# Fitting a Minibinder to a Tetratricopeptide Repeat Protein

An isoleucine near the start of the target chain offers a branched, nonpolar side chain for a binder to surround. It belongs to a helical, leucine-rich patch on a tetratricopeptide repeat protein from Acaryochloridaceae. Our starting point is a 71-residue minibinder with three helices. All structures and effects discussed here come from calculation, and none from experiment.

Target sequence: MTEKAILDLLYQQGLELTQAGHYQEALERFRQLTSLNQDDSSGWNGQGTTLAALGNLEEALTAFDHVIRLSPTDRCAWNNRGCVLRGLKRYQEAIQSFDRAIELSPGYEAALENRQDVVDQMK

Starting binder: MSDRELLDRLVAAMLRAKAKLKKHPGSPKIRKAYDEVSELLIKYAMAFHAGKVPEEYKRRATSLISIIKGL

Predicted starting complex, target first:
């Protein structure tokens, strides 16, 4: 109970700071969250999205890999990984990540569009 | 009171302040209390996890718990 309440507070503050555009502060909250519980996939997801917004794409990739390790069937985490890899210009790996998201959810429009965008960039 | 028992009470105080704020969303007094206990709870929890809670945090926790009980 106490641990969950603390983790929920950190997560909620991270979301509020993100919505306010205070990305460095949001990142601190999500890092505090995962330092208290490294198996909290929502904390790693918050780190990944915040790091990507800050342009720290290699760190964002690491954070989304933690989400996938904890939740390998999370289609959104696979799509997010693909977007970060696209930003890193690691296009074949991005396509592989989008393909995993599409395999998990064949009607996943965001992943389908993102995959096509990468294919177009490679041409 | 052990550092863990005070941590548990600080969590309870934060949850009480949160519930009060939901019922009275325009109250500056309740908002301030919620913000202060939330900030302290994070600092306290990080210090507790690191193995040593500063005495200042314990004094602030006792004070905020009392204030929030009176809301």
């Amino acid at each position: 109970m106490t641990e969950k309440a603390i983790l929920d507070l950190l997560y909620q503050q991270g979301l509020e700071l993100t919505q306010a555009g205070h990305y460095q502060e949001a990142l601190e909250r999500f890092r505090q969250l995962t330092s208290l519980n490294q198996d909290d996939s929502s904390g790693w997801n918050g780190q990944g999205t915040t790091l990507a917004a800050l342009g720290n794409l290699e760190e964002a990739l690491t954070a989304f890999d933690h989400v996938i390790r904890l939740s390998p069937t999370d289609r959104c985490a696979w799509n997010n990984r693909g977007c970060v890899l696209r930003g890193l210009k690691r296009y074949q790996e991005a396509i592989q990540s989008f393909d995993r998201a599409i395999e998990l959810s064949p009607g996943y429009e965001a992943a389908l569009e993102n995959r096509q965008d990468v294919v177009d960039q490679m041409k | 009171m052990s550092d863990r028992e005070l941590l548990d009470r600080l969590v309870a105080a934060m949850l009480r302040a949160k519930a009060k704020l939901k019922k009275h969303p325009g109250s500056p007094k309740i908002r301030k209390a919620y913000d202060e206990v939330s900030e302290l709870l994070i600092k306290y929890a990080m210090a507790f996890h690191a193995g040593k809670v500063p005495e200042e945090y314990k004094r602030r926790a006792t004070s905020l718990i009392s204030i929030i009980k009176g809301l």

That isoleucine is the target's Ile6. From binder helix 1, Leu7 and Val11 rest against Ile6 and Thr2, Asp8 hydrogen-bonds to Thr2, and Met14 meets Leu9. From helix 2, Ser38, Leu41, Ile42 and Ala45 cover the target's Ile6, Leu9 and Leu10 between them, while Met46 reaches Gln32 and Leu36, and His49 meets Leu36. Every change below is made to the binder and compared with the best design so far.

## L15F, I42S and M46F

Together, L15F, I42S and M46F are predicted to diminish binding. The variant cannot be placed reliably on the target. Leu15 has no lasting contact beforehand, but Ile42 covers the target's Leu9 and Leu10, and Met46 lies against Gln32 and Leu36. Serine may leave the leucines uncovered, or a rigid phenylalanine may fit poorly where methionine can bend. The starting design stays.

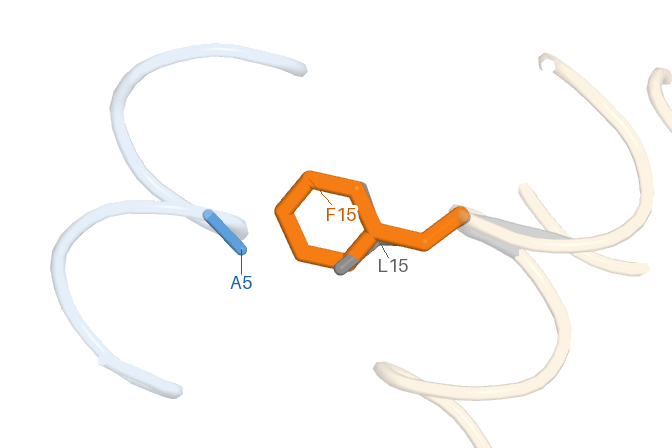
L15F near the target's Ala5, with the variant overlaid on the earlier pose, the old side chain in gray, the new in orange and the target in blue. Dashes in these pictures mark polar contacts in a single prediction; a bond that most other predictions lack is treated as absent in the text.

## S27D, F48H and A50K

The calculation favors S27D, F48H and A50K as a set. Position 27 lies in a loop and the others in helix 2, and none holds a contact with the target before or after. Neighboring His49, however, gains a hydrogen bond to the backbone of the target's Ser35. The effect may be indirect, and no single change can claim it. All three are carried forward.

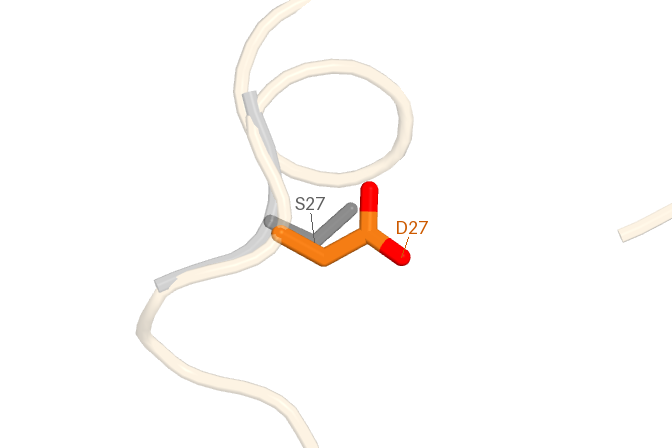
S27D, with no target residue close enough to draw.

## K20L

K20L leaves predicted binding about the same. Neither lysine nor leucine at this helix 1 position engages the target, so the added nonpolar surface presumably has nothing to cover. Lys20 stays.

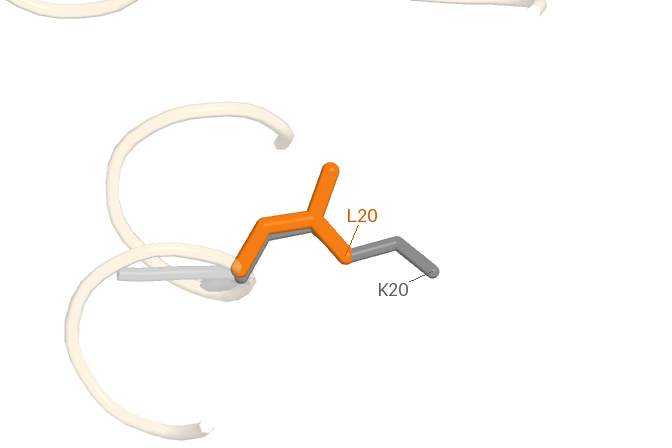
K20L, with no target residue in range.

## A45V

A45V is predicted to stabilize the complex. Alanine in helix 2 reaches only the target's Ile6, whereas valine reaches Leu36 too. Its extra methyl groups plausibly fill space between these nonpolar side chains, although binder Leu7 loses its contact with Thr2. Val45 joins the best design so far.

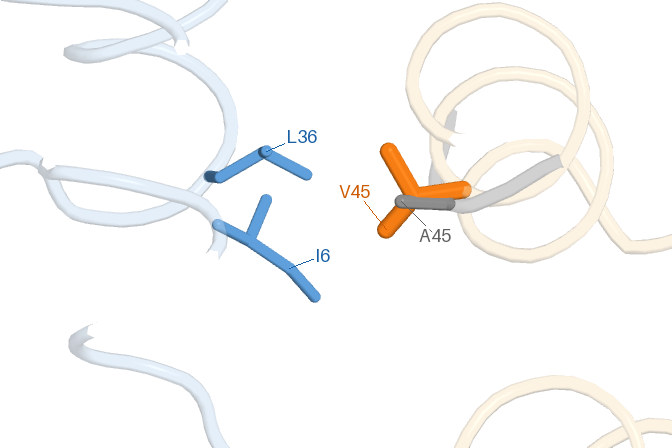
A45V beside the target's Ile6 and Leu36.

## V11H, Y34L and I42V

Combining V11H, Y34L and I42V gives a large predicted loss. No dependable binding arrangement emerges. Beforehand, Val11 sits against the target's Thr2 and Ile6, Tyr34 grazes Leu9, and Ile42 covers Leu9 and Leu10. Histidine brings a larger, polar ring to a nonpolar contact, while valine shortens the reach of position 42. Either could matter, and the set is dropped.

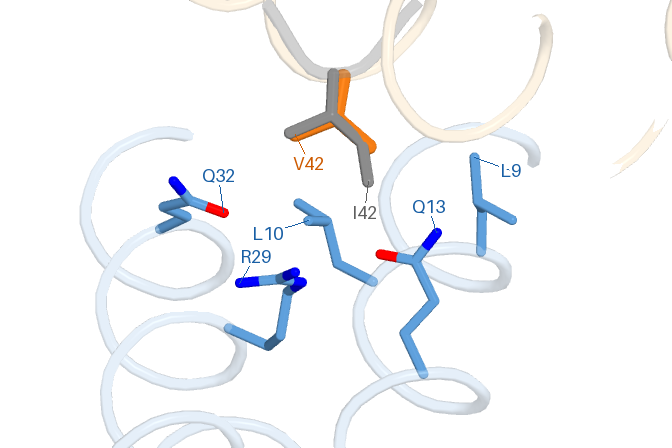
I42V with the target's Leu9, Leu10, Gln13, Arg29 and Gln32.

## A19D

With A19D, the calculation shows no clear preference. This helix 1 position makes no regular target contact with either side chain. Elsewhere, Val45 loses the target's Leu36 and His49 loses its hydrogen bond to Ser35, which suggests that neither interaction is decisive. Ala19 is retained.

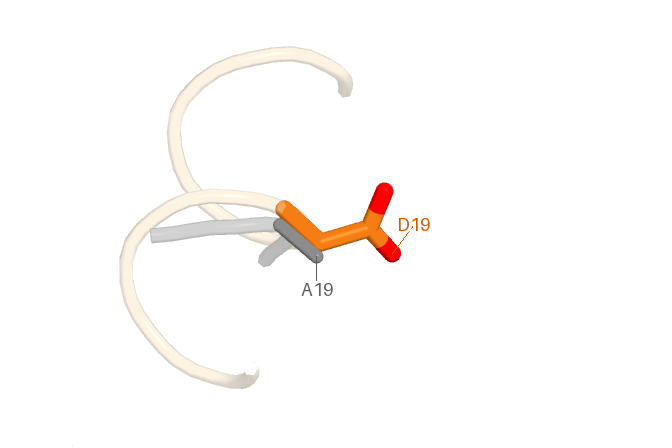
A19D, with no target residue near enough to show.

## R4K, L7V, D8N and L15Q

The design carrying R4K, L7V, D8N and L15Q is expected to be a much weaker binder. All four lie in helix 1. Position 4 stays clear of the target, Val7 brushes Thr2 and Ile6 where Leu7 now has no stable contact, and Asn8 turns a faint contact with Thr2 into a hydrogen bond. Leu15, which in the best design so far rests on the target's Ala5, becomes a glutamine that only skims it.

Lost nonpolar contact may contribute, though the contacts hardly explain so large an effect. A new hydrogen bond does not guarantee a predicted gain, and none of these changes is kept.

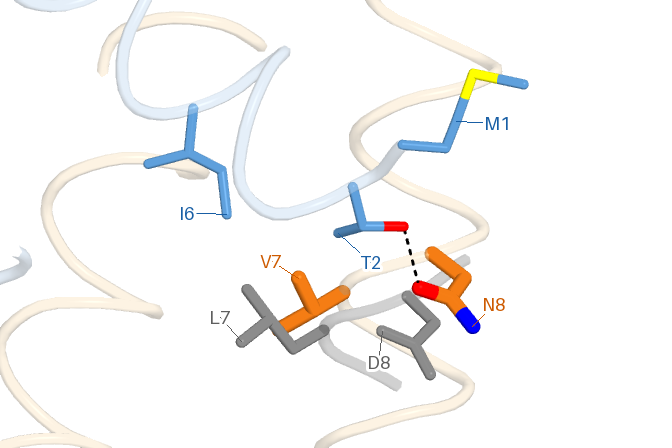
D8N and L7V near the target's Met1, Thr2 and Ile6.

## M14S

M14S is strongly disfavored by the calculation. Met14 in helix 1 only grazes the target's Ala5 at this stage, yet with serine the binder finds no convincing placement. A small polar group may leave a gap where methionine supplies nonpolar bulk. Met14 stays.

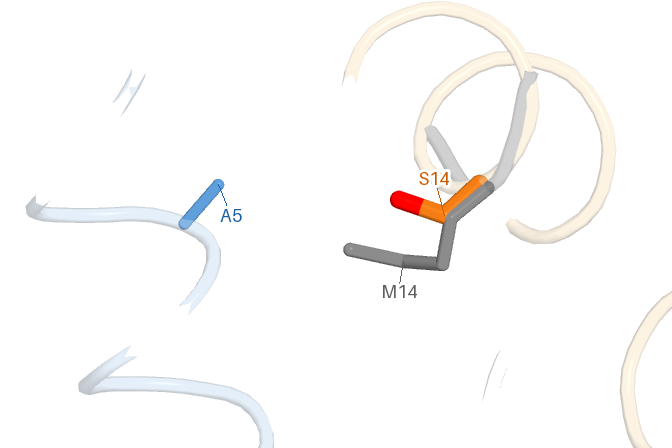
M14S near the target's Ala5, with the variant overlaid on the earlier pose.

## D8E, V11S, S38T and M46S

D8E, V11S, S38T and M46S are together predicted to destabilize the complex greatly. The variant's position on the target is uncertain. Previously, Asp8 brushes the target's Thr2, Val11 meets Thr2 and Ile6, Ser38 meets Leu9, and Met46 meets Gln32 and Leu36. The new serines remove nonpolar surface from both contacting helices, a plausible but unseparated cause. The set is discarded.

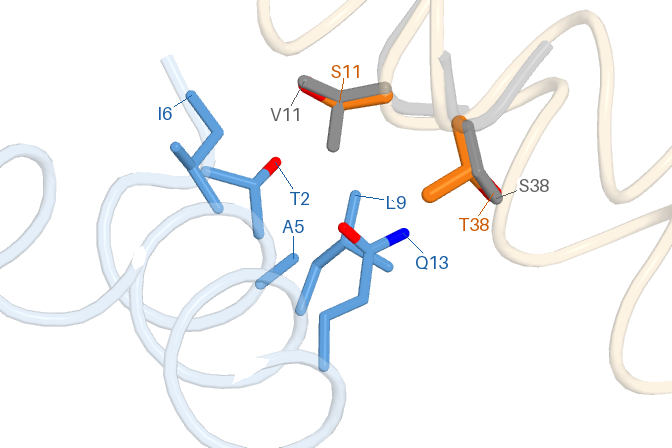
V11S and S38T overlaid on the earlier pose, with the target's Thr2, Ala5, Ile6, Leu9 and Gln13.

## L41N

L41N brings a predicted loss. Leucine in helix 2 sits against the target's Ile6, while asparagine scarcely reaches it. The side chains are similar in shape, but an amide gives up favorable contacts with water when buried, and isoleucine offers no hydrogen bond in return. Binder Leu7 regains Thr2, apparently without compensating. Leu41 stays.

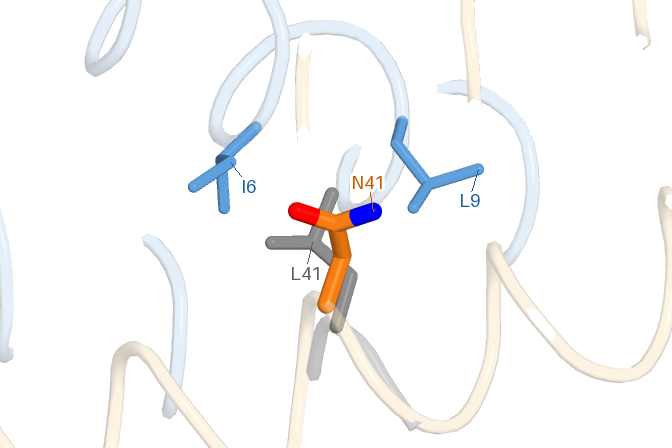
L41N beside the target's Ile6 and Leu9.

## R4L, Y34E, L41D and I42V

The calculation strongly disfavors the combination of R4L, Y34E, L41D and I42V. It yields no trustworthy model of the complex. Arg4 has no target contact to lose, but Tyr34 skims Leu9, Leu41 meets Ile6, and Ile42 meets Leu9 and Leu10. Negative charges beside this nonpolar patch are probably costly. That fits the asparagine result at position 41, without isolating the aspartate. The best design so far is unchanged.

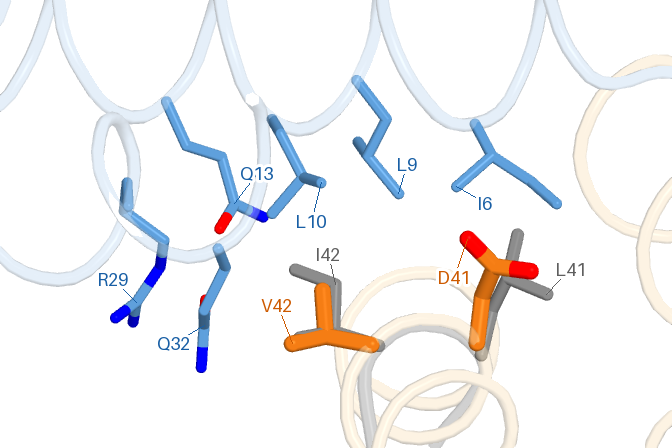
I42V and L41D overlaid on the earlier pose, with the target's Ile6, Leu9, Leu10, Gln13, Arg29 and Gln32.

## M14Y

M14Y is predicted to boost binding greatly. Where methionine makes only glancing contact with the target's Ala5, tyrosine lies against Leu9. An aromatic ring presents a broad, rigid face that can shield a leucine from water. Together with the serine result, this suggests that position 14 benefits from a large nonpolar surface. Tyr14 is carried forward.

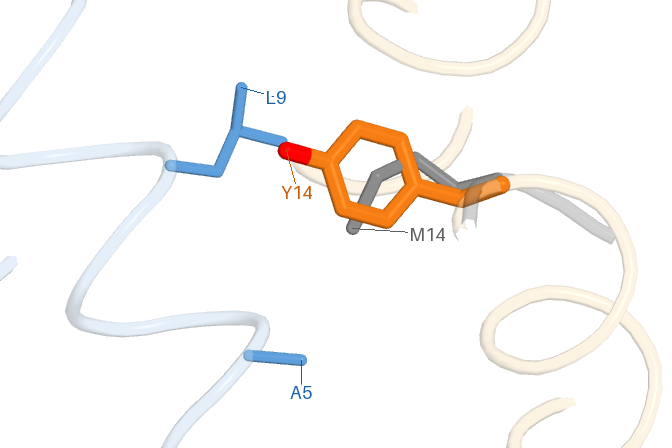
M14Y with the target's Ala5 and Leu9.

## D8A, L41A, V45I and M46L

With D8A, L41A, V45I and M46L, the design is expected to bind far more weakly. Its placement becomes unreliable. Beforehand, Asp8 grazes the target's Thr2, Leu41 covers Ile6 and Leu9, Val45 spans Ile6 and Leu36, and Met46 meets Gln32 and Leu36. All the replacements are nonpolar, so shape may be the issue: alanine could leave a cavity at 41, while isoleucine and leucine could crowd their neighbors. None is adopted.

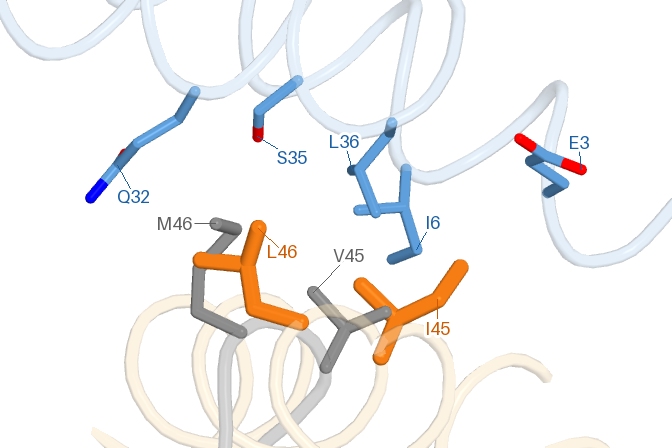
M46L and V45I with the target's Glu3, Ile6, Gln32, Ser35 and Leu36.

## E39D

E39D has little effect on predicted binding. It shortens an acidic side chain in helix 2 while preserving its charge. Although it follows the contacting Ser38, neither version engages the target, a reminder that adjacent residues on a helix point in different directions. Glu39 remains.

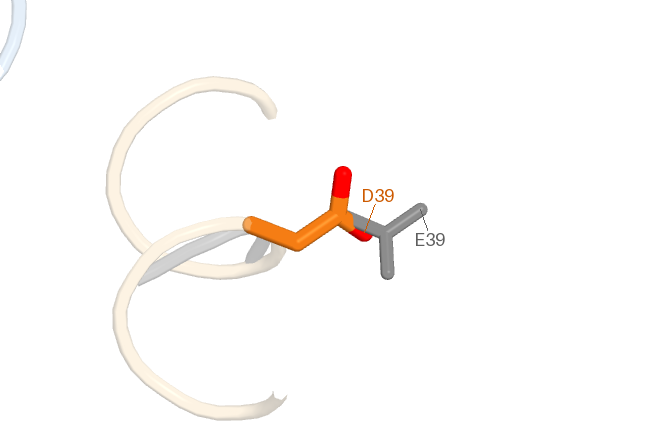
E39D, with no target residue close enough to appear.

## I30L, V45A, R60M and G70K

The design with I30L, V45A, R60M and G70K is expected to be a stronger binder. Position 30 in helix 2 and positions 60 and 70 in helix 3 stay out of contact with the target. Returning to Ala45 keeps the target's Ile6 but gives up Leu36, and binder Leu7 recovers its contact with Thr2.

Valine was favored when introduced alone, so we cannot conclude that alanine is preferable. The other changes may help the binder's own fold, but the contacts do not settle this. All four are carried forward.

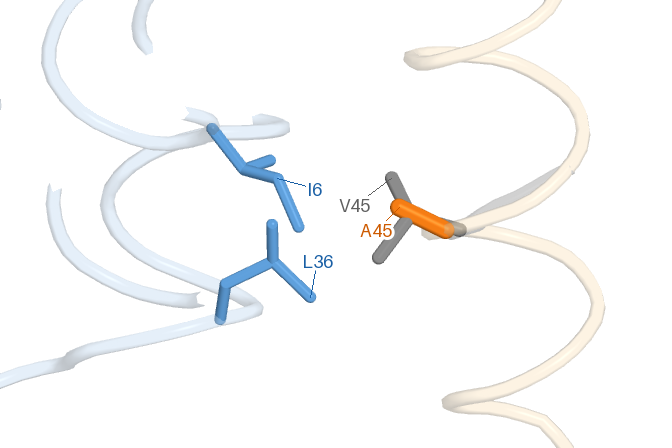
V45A beside the target's Ile6 and Leu36.

## Y14R

Y14R is predicted to diminish binding sharply. Arginine still lies against the target's Leu9, as tyrosine does, but binder Val11 loses Ile6. Size alone therefore seems insufficient at position 14. A flexible, charged side chain probably covers leucine less well than a ring and may disturb the neighboring packing. Tyr14 stays.

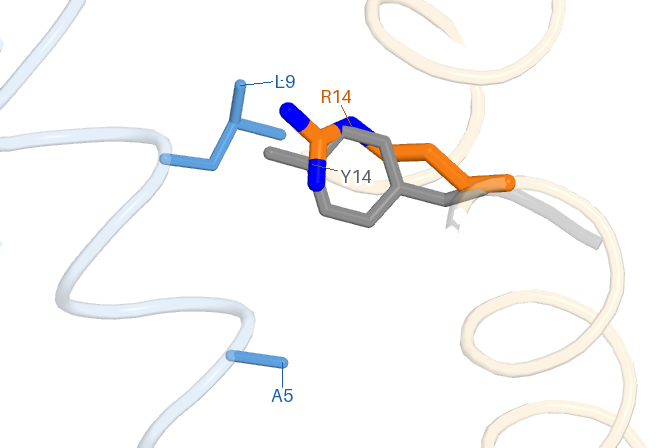
Y14R with the target's Ala5 and Leu9.

## Y34F

The calculation is essentially indifferent to Y34F. Removing the hydroxyl from this helix 2 residue ends a marginal contact with the target's Leu9, so neither seems to contribute much. Tyr34 is kept.

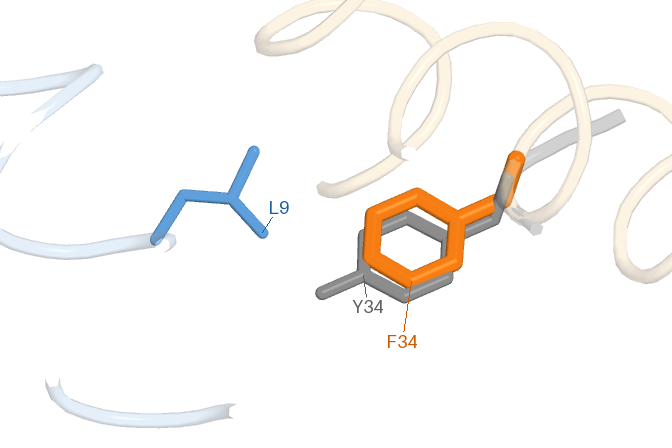
Y34F near the target's Leu9.

## D8E

On its own, D8E leaves the predicted stability of the complex about level. Aspartate in helix 1 hydrogen-bonds to the target's Thr2 in the best design so far, whereas the longer glutamate only brushes it. That bond appears dispensable, perhaps because water can replace it. Asp8 remains.

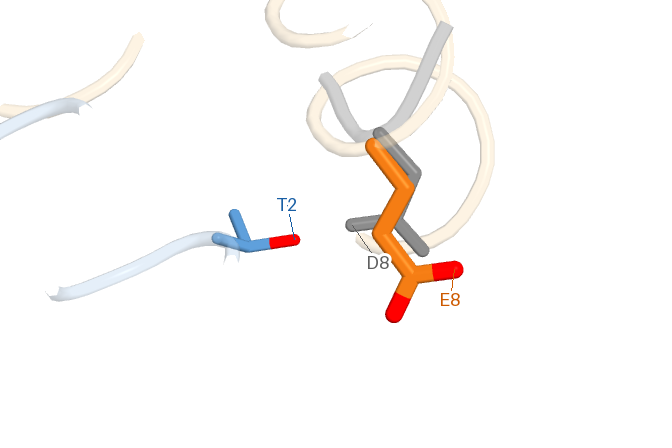
D8E beside the target's Thr2.

## The resulting design

The best design overall carries M14Y, S27D, I30L, F48H, A50K, R60M and G70K, with position 45 back at alanine. Its interface is modelled with confidence, and it is predicted to bind far more strongly than the starting design.

Final binder: MSDRELLDRLVAAYLRAKAKLKKHPGDPKLRKAYDEVSELLIKYAMAHHKGKVPEEYKRMATSLISIIKKL

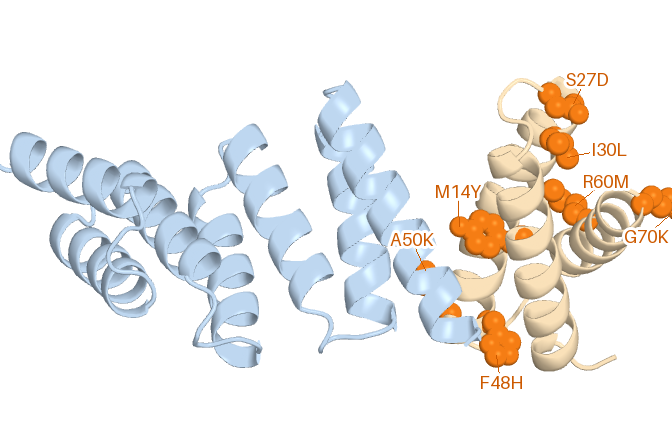
The whole complex, with the target pale blue, the binder pale orange and side chains that differ from the start as orange spheres.

## What this target wants from a binder

The predictions favor close nonpolar coverage of the target's Ile6, Leu9 and Leu10, extending toward Leu36. Single changes give the clearest guidance. Binder position 14 does best with tyrosine against Leu9, and poorly with small, polar serine or charged arginine. Position 41 favors leucine over a polar amide beside Ile6. Position 45 accommodates a small nonpolar residue, either alanine or valine.

Binder Leu7 and Val11 cover the target's Thr2 and Ile6, Ser38 meets Leu9, Ile42 covers Leu9 and Leu10, and Met46 reaches Gln32 and Leu36. Every design altering these positions is disfavored, but each includes other changes, so keeping them is prudent rather than individually established.

The hydrogen bonds from binder Asp8 to Thr2 and from His49 to the Ser35 backbone appear less important, and the substitutions made singly at positions 19, 20, 34 and 39 are tolerated. Above all, the calculations argue against shrinking the large side chains that cover the target's nonpolar patch, or replacing them with charged or strongly polar ones.